Substitutions in a minibinder against 3-dehydroquinate dehydratase

The target, 3-dehydroquinate dehydratase from Pseudoramibacter alactolyticus: MNKKPTIQAHAFALCVPVAPTDSKSFHTQIARARSAHPDFIEWRRDAWPAITLSEQADCLTAFQADGLIFTHRAEAEGGAHPTSLDIRLKAIDAAVQSGACAYIDLEAATPPDVLADVRTALRHRRTGLILSYHDFHATPASNDLRQKLAQMAEQEPDIIKIAVTARSPKDVARAAGVVAAFSETTAQPVIFVMMGAAGTIVRVAPECFGGSLTFAALSAAETTAPGQLSPAALMALRRQLQL

The starting 94-residue minibinder: HKKDDDDDDDDDDDDDDEDEDEIVRIVKKILKLLEKLLKNQDDDDFDKIIKQMPKLFKEVREKLRKNVRRHNKNKGDNDDDDDDDEERARDAAS

Computed backbone of the complex, before any changes:
Amino acid sequence: MNKKPTIQAHAFALCVPVAPTDSKSFHTQIARARSAHPDFIEWRRDAWPAITLSEQADCLTAFQADGLIFTHRAEAEGGAHPTSLDIRLKAIDAAVQSGACAYIDLEAATPPDVLADVRTALRHRRTGLILSYHDFHATPASNDLRQKLAQMAEQEPDIIKIAVTARSPKDVARAAGVVAAFSETTAQPVIFVMMGAAGTIVRVAPECFGGSLTFAALSAAETTAPGQLSPAALMALRRQLQL
Amino acid sequence: HKKDDDDDDDDDDDDDDEDEDEIVRIVKKILKLLEKLLKNQDDDDFDKIIKQMPKLFKEVREKLRKNVRRHNKNKGDNDDDDDDDEERARDAAS
Repeated sequence: MNKKPTIQAHAFALCVPVAPTDSKSFHTQIARARSAHPDFIEWRRDAWPAITLSEQADCLTAFQADGLIFTHRAEAEGGAHPTSLDIRLKAIDAAVQSGACAYIDLEAATPPDVLADVRTALRHRRTGLILSYHDFHATPASNDLRQKLAQMAEQEPDIIKIAVTARSPKDVARAAGVVAAFSETTAQPVIFVMMGAAGTIVRVAPECFGGSLTFAALSAAETTAPGQLSPAALMALRRQLQL
Repeated sequence: HKKDDDDDDDDDDDDDDEDEDEIVRIVKKILKLLEKLLKNQDDDDFDKIIKQMPKLFKEVREKLRKNVRRHNKNKGDNDDDDDDDEERARDAAS
């Protein structure tokens, strides 16, 4: 059916991220992502800083049948290039106006008055807001993680995304305890990612740990690294595990 | 194994520690098995690993859900949902 997908609490969704740097790689990467039959494609728009808004609008017409997550990632949280918030917001606003986006992503560090303006601009549109937070170094202490999640929920996004780094199985159990409890009491579905080798368990089965979506990269070289799975390998493994 | 334990569980803080330790133990086992699957695709060991992992994922999910119900009960506002302690849901992270 041609219905645009939504992220559902306590379910599983596959997202294939793409980070094209020009028009040719955009079309190539989108075609490859579609061959994996994902629920969503994330366009990491930050990887292509030279794109004009006119070129962006042309690219966005390609997503009419896809579940698009449009992300212009801030450099401080892993973005490919330093780009000011004002420039990122112009690109995001244009993407929202195109009608192509199922979701846009903004970091929790975005000023609250800007988030409120974005929420107002999304009112009566079919585009949702993912509010995201990344810790590339560690898993926060349980109380810090609870406080972060509560602060993010106060901004009233449609989806809450937490991506932290697992250094051990204890980190996984601790973070999952917090995220699972939060996911049972919040209105928003949670995207829960754990980076690092110990986080592979959450990548394979996010729905078992309070999450709702996982990312699987397209690169064949990345499929040989611990904790990184191609979309095909991830879905094959999930079928074998009866997930 | 719990069936041979004659201490009987108390409903104090020891239950919370036991639940977290049990979740860590299950997570460790799943991660160890995943590491084997991702490094090698040999025939007989993979079949044995694949066979046991669905139960482990169900167990970790169920333990996490028990901790949520016990945590909500310890807030003490609703008394008609008090059946998680009879599932021995004395397990919560602390």

The site was largely helical and nonpolar. The binder's first helix lay along target residues Pro169, Val172, Ala173 and Ile201, while its second covered Ala205, Cys208, Phe209 and Leu241. Below, residues numbered above 94 belong to the target and all others to the binder. None of these binders was made or assayed, so every structure and outcome is a prediction.

The first mutant, I23F with L34R and R61K, was predicted to weaken binding greatly. Originally Ile23 touched Ala173, Leu34 touched Ile201, and Arg61 touched Cys208. The mutant could not be placed reliably on the target. A charge beside nonpolar Ile201 was one possible cause.

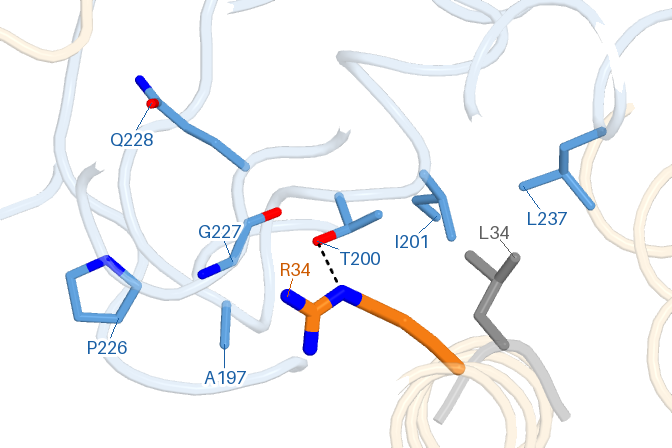
L34R near Thr200 and Ile201, with the old side chain gray, the new one orange and target residues blue. In every panel, a dashed line is a polar contact in that particular model; a bond that most other predictions lack is treated as absent in the text.

Combining L34R with R61F and V68M was also expected to reduce affinity sharply. The original residues met Ile201, Cys208 and, for Val68, Ala181 and Glu184. Again no dependable complex emerged. Suspicion fell on the shared Arg34, although it was never tried alone.

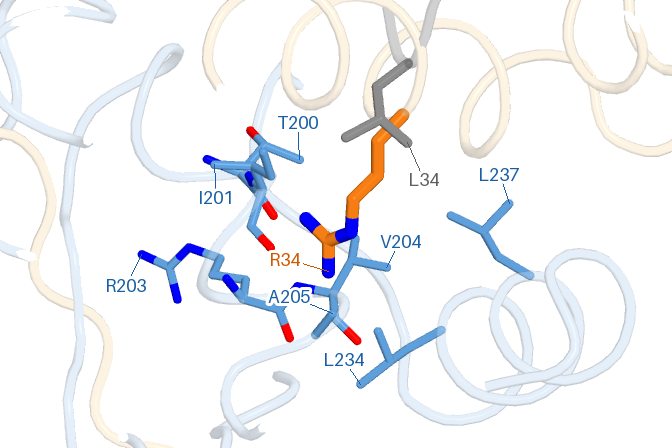
L34R overlaid on the earlier design's pose, near Thr200, Ile201 and Val204.

V27L with I50Y was predicted to strengthen binding. The longer Leu27 kept Val172 and Ile201, gave up Pro169, and reached Ala173 and Phe209, plausibly filling a nonpolar hollow more fully. Tyr50, like isoleucine, rested against Gln240. Meanwhile, Phe57 exchanged Ile201 and Leu243 for Phe209. Both substitutions were carried forward in what became the current lead.

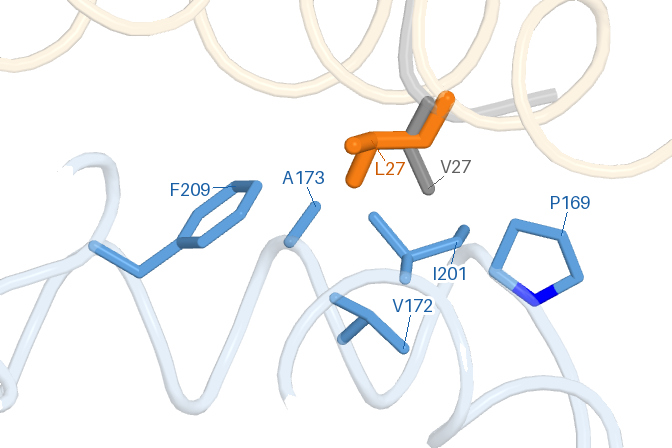
V27L among Pro169, Val172, Ala173, Ile201 and Phe209.

K28N and V68T left predicted affinity about the same and were not kept. Although the binder shifted, Asn28 still met Pro169, and Thr68 still met Ala181 and Glu184. Threonine resembles valine in shape, which may explain the tolerance.

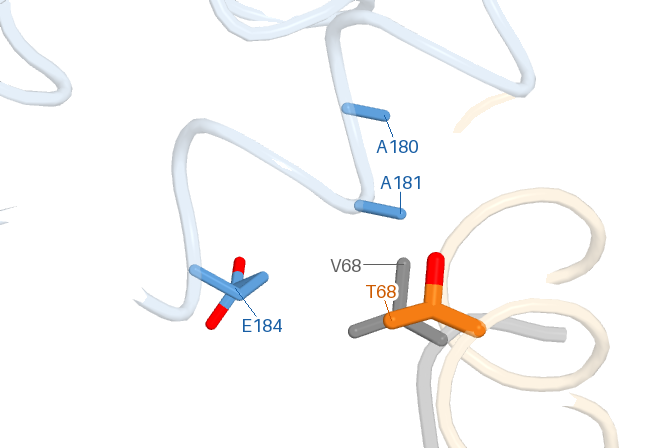
V68T beside Ala180, Ala181 and Glu184.

The mutant carrying K28Q, L34E and F57W was far less likely to bind, by the model. In the current lead, Lys28 touched Pro169, Leu34 covered Thr200, Ile201 and Val204, and Phe57 lay against Ala205, Cys208 and Phe209. With no trustworthy arrangement for the mutant, a buried glutamate or an oversized tryptophan could only be suspected.

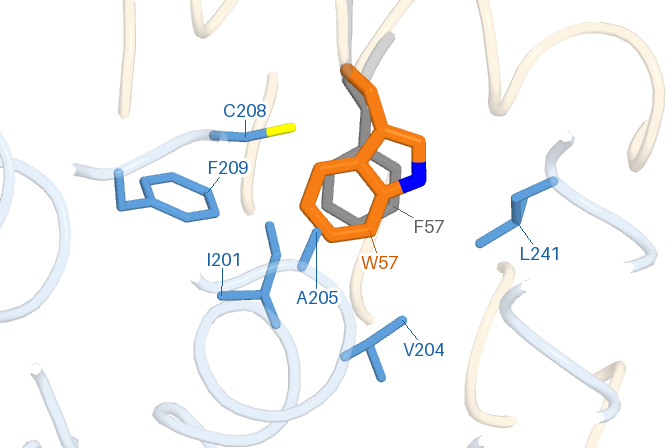
F57W near Ala205, Cys208 and Phe209.

E20D with K28R made little difference to expected binding, so the current lead stood. The shorter Asp20 lost glutamate's glancing contact with Ala173 and Arg174, while Arg28 stayed on Pro169 as the binder moved. Both substitutions preserved charge.

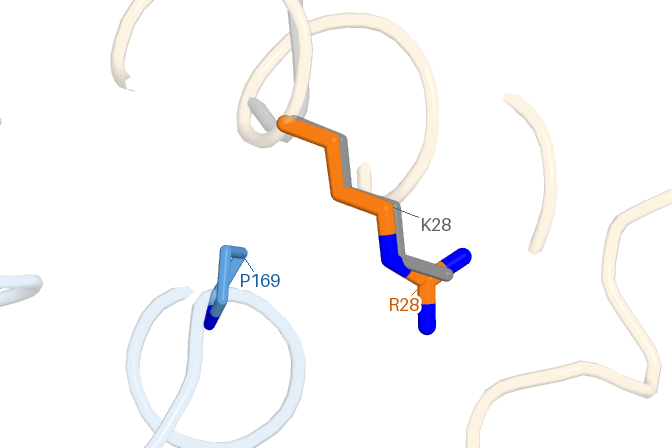
K28R beside Pro169.

L38I with Y50I was expected to give a weaker binder. Leu38 had reached the target's loop residues Gly227 and Leu229, but isoleucine, which branches nearer the backbone, met only Leu229. Ile50 retained Gln240, and Leu37 picked up Leu237 in the shifted complex. Either reduced loop coverage or the missing aromatic ring could have mattered.

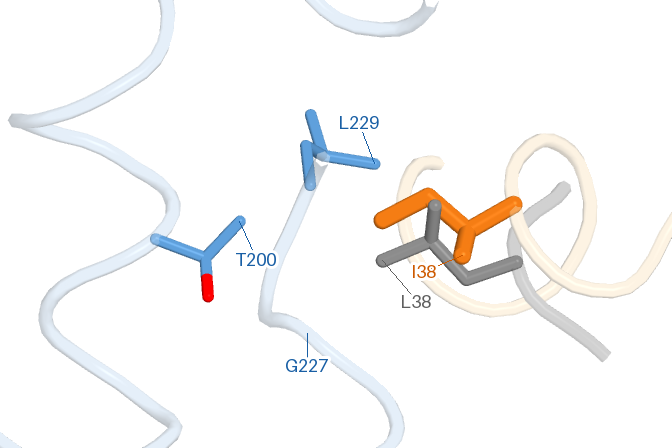
L38I near Thr200, Gly227 and Leu229.

Together, L27A, I30A and L64V were predicted to weaken binding severely. Leu27 and Ile30 had shared Ile201, while Leu64 touched Ala176 and joined Leu27 on Phe209. The model found no convincing placement, probably because trimming all three removed too much nonpolar surface.

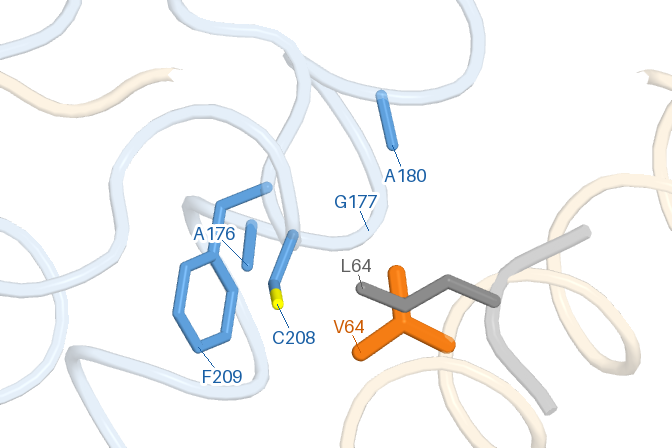
L64V near Ala176, Ala180 and Phe209.

E20V with L27V was expected to reduce affinity greatly. Val20 made no lasting contact, and Val27 fell back to Pro169, Val172 and Ile201, abandoning Ala173 and Phe209. Since Asp20 had lost contact harmlessly, shortening residue 27 seemed the likelier cause, though removing the charge at 20 may have contributed.

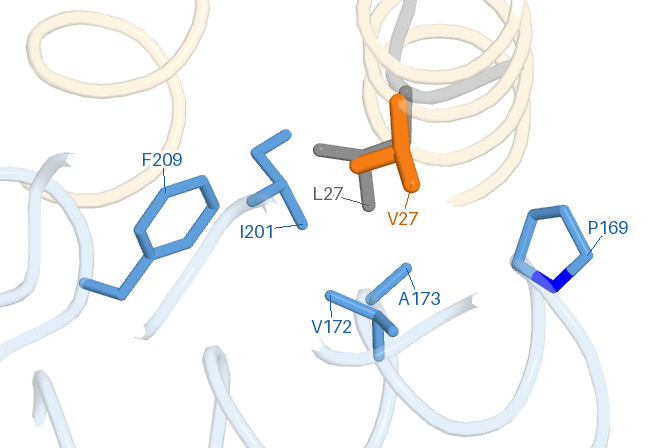
L27V among Pro169, Val172, Ala173, Ile201 and Phe209.

A much weaker binder was also expected from L38A, F57W and L64M. The replaced residues had covered the target's loop at Gly227 and Leu229 and the patch around Phe209. The new contacts could not be established, but this second poor result with Trp57 hinted at limited room there.

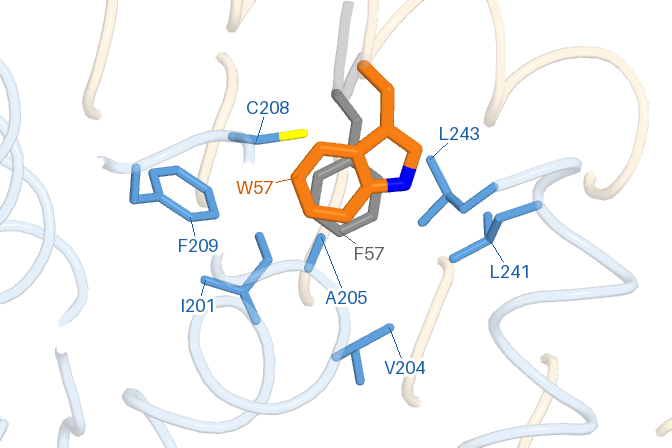
F57W near Ile201, Ala205, Phe209 and Leu241.

V24S, K28R and P54R together were expected to enhance affinity. Where Pro54 had touched only Leu241, Arg54 also reached Gln242 and hydrogen-bonded to the Gln240 backbone. Ser24 merely brushed Lys170, where valine had rested, and Arg28 kept Pro169. The binder resettled, bringing Tyr50 onto Leu237 and Phe57 onto Ile201 and Leu241. The new hydrogen bond and the removal of a helix-straining proline offered plausible explanations, but P54R was not isolated. This mutant became the current lead.

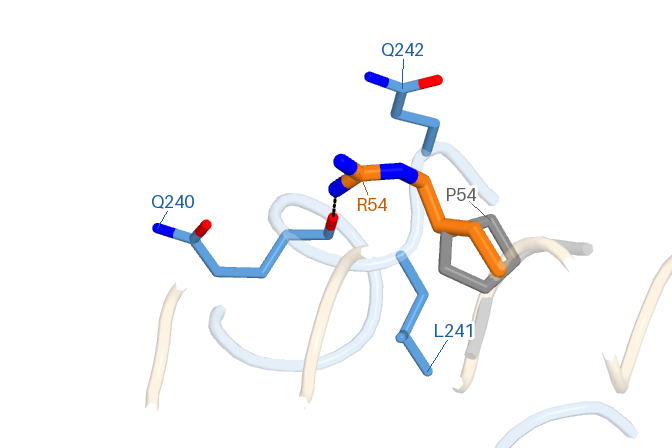
P54R beside Gln240, Leu241 and Gln242.

With D16E, F57N and V68K, the design was far less likely to bind, by the model. Glu16 lost the salt bridge from Asp16 to Arg146. Small, polar Asn57 only grazed the nonpolar patch that phenylalanine had occupied, and Lys68 lost valine's hold on Ala180, Ala181 and Glu184. Leu27 and Leu31 also slipped off Ile201, so the disruption spanned both helices.

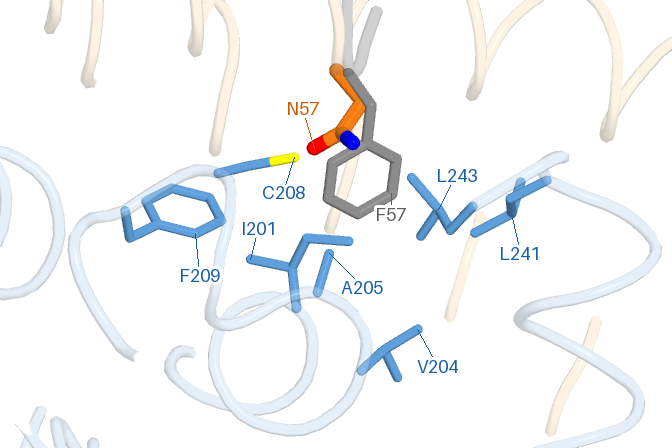
F57N among Ile201, Ala205, Phe209 and Leu241.

E20K, Y50I and V60H were predicted to weaken binding greatly. Glu20 had by now settled against Ala173 and Arg174, whereas Lys20 left Arg174, perhaps through charge repulsion. Ile50 traded Leu237 for Leu241, and His60 put a polar ring against Cys208 and Phe209, where valine had met only the latter. Leu31 and Phe57 both lost Ile201.

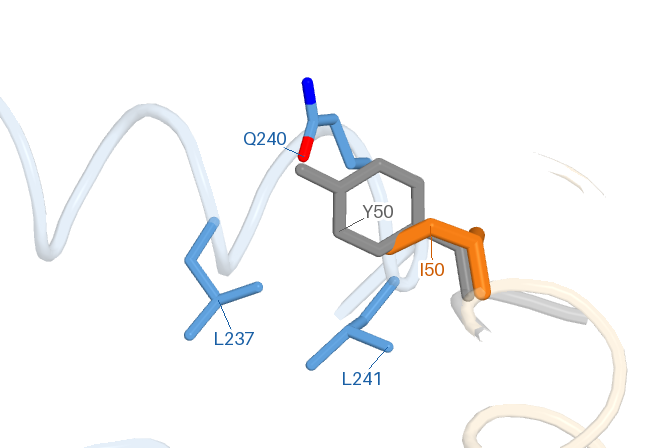
Y50I beside Leu237, Gln240 and Leu241.

The combination of E20Y, L31W and V60H was expected to reduce affinity. New hydrogen bonds joined Tyr20 to Ser142, His60 to the Cys208 backbone, and Ser24 to the Lys170 backbone. However, bulky Trp31 met Ala197 in place of Ile201, Leu27 also lost Ile201, Phe57 lost Phe209, and Leu64 lost Ala176. The polar gains apparently could not repay the lost nonpolar packing.

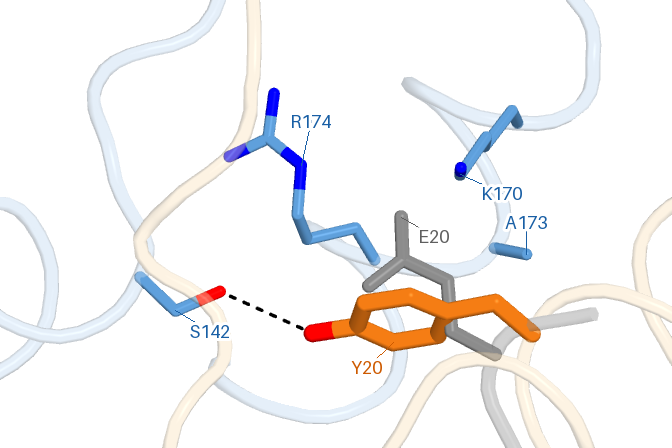
E20Y near Ser142, Ala173 and Arg174.

Predicted binding was essentially unchanged by M53L, D83N and R90N, which were not adopted. Leu53 sat against Leu241 as methionine had, one nonpolar side chain standing in for another. Positions 83 and 90, on the third helix, had no persistent target contact before or after.

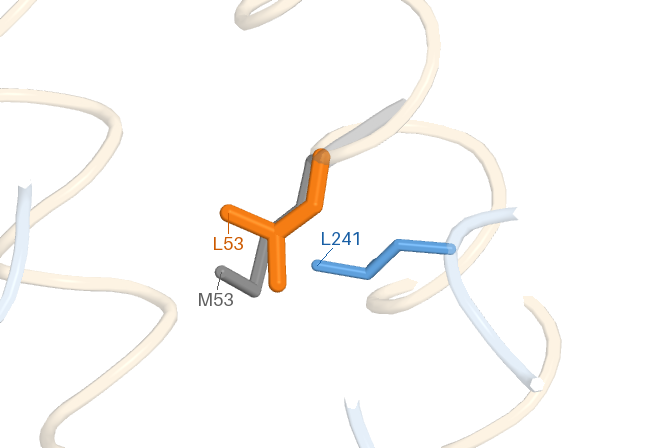
M53L beside Leu241.

D16T, I23V and L34W were expected to make a weaker binder. Uncharged Thr16 gave up the salt bridge to Arg146, while Val23 kept Ala173. Trp34 reached Val204 and Leu237 but left Ile201; in addition, Leu38 lost Leu229 and Phe57 lost Phe209. Both the missing charge pair and the disturbed packing were plausible costs.

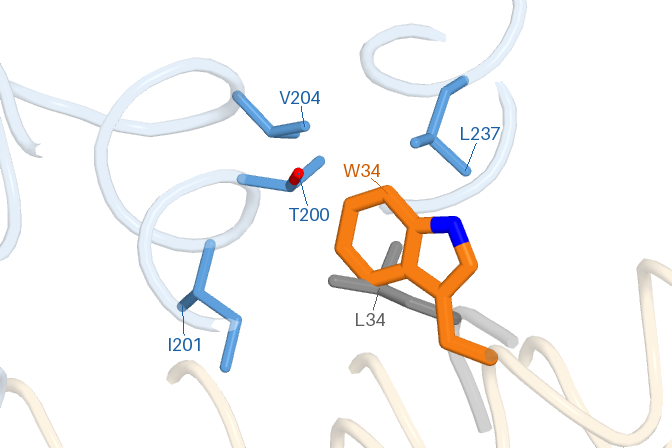
L34W among Thr200, Ile201, Val204 and Leu237.

The best design overall, predicted to bind more strongly than the start, carried V24S, V27L, K28R, I50Y and P54R: HKKDDDDDDDDDDDDDDEDEDEISRILRKILKLLEKLLKNQDDDDFDKIYKQMRKLFKEVREKLRKNVRRHNKNKGDNDDDDDDDEERARDAAS

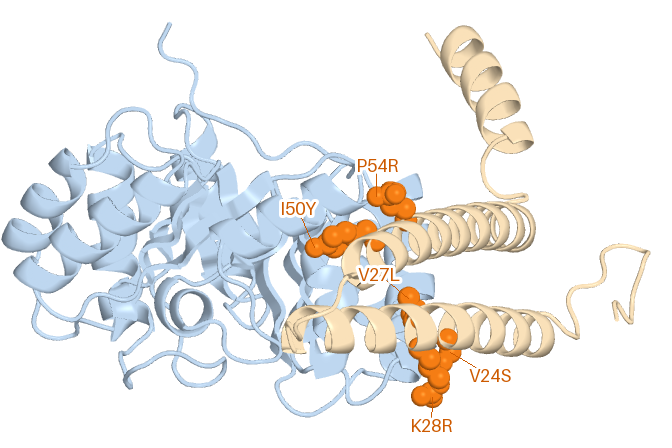
The whole final complex, with the target pale blue, the binder pale orange and side chains that differ from the start as orange spheres.

The predictions favored a closely fitted nonpolar face over the target's Ile201 and Phe209, built from the binder's Leu27, Ile30, Leu31 and Leu34 on one helix and Phe57, Val60 and Leu64 on the other. Around it, they favored Leu38 against Leu229, Tyr50 against Leu237 and Gln240, Arg54 reaching the Gln240 backbone, and Asp16 paired with Arg146. There was latitude for either acidic residue at 20, lysine, arginine or asparagine at 28, methionine or leucine at 53, and valine or threonine at 68.

Because substitutions always came in groups, these individual preferences remained inferences. Taken together, the predictions argued against charge at 34, polar residues at 57 or 60, tryptophan at 31, 34 or 57, shrinking the central side chains, and adding hydrogen bonds at the expense of contact with Ile201 and Phe209.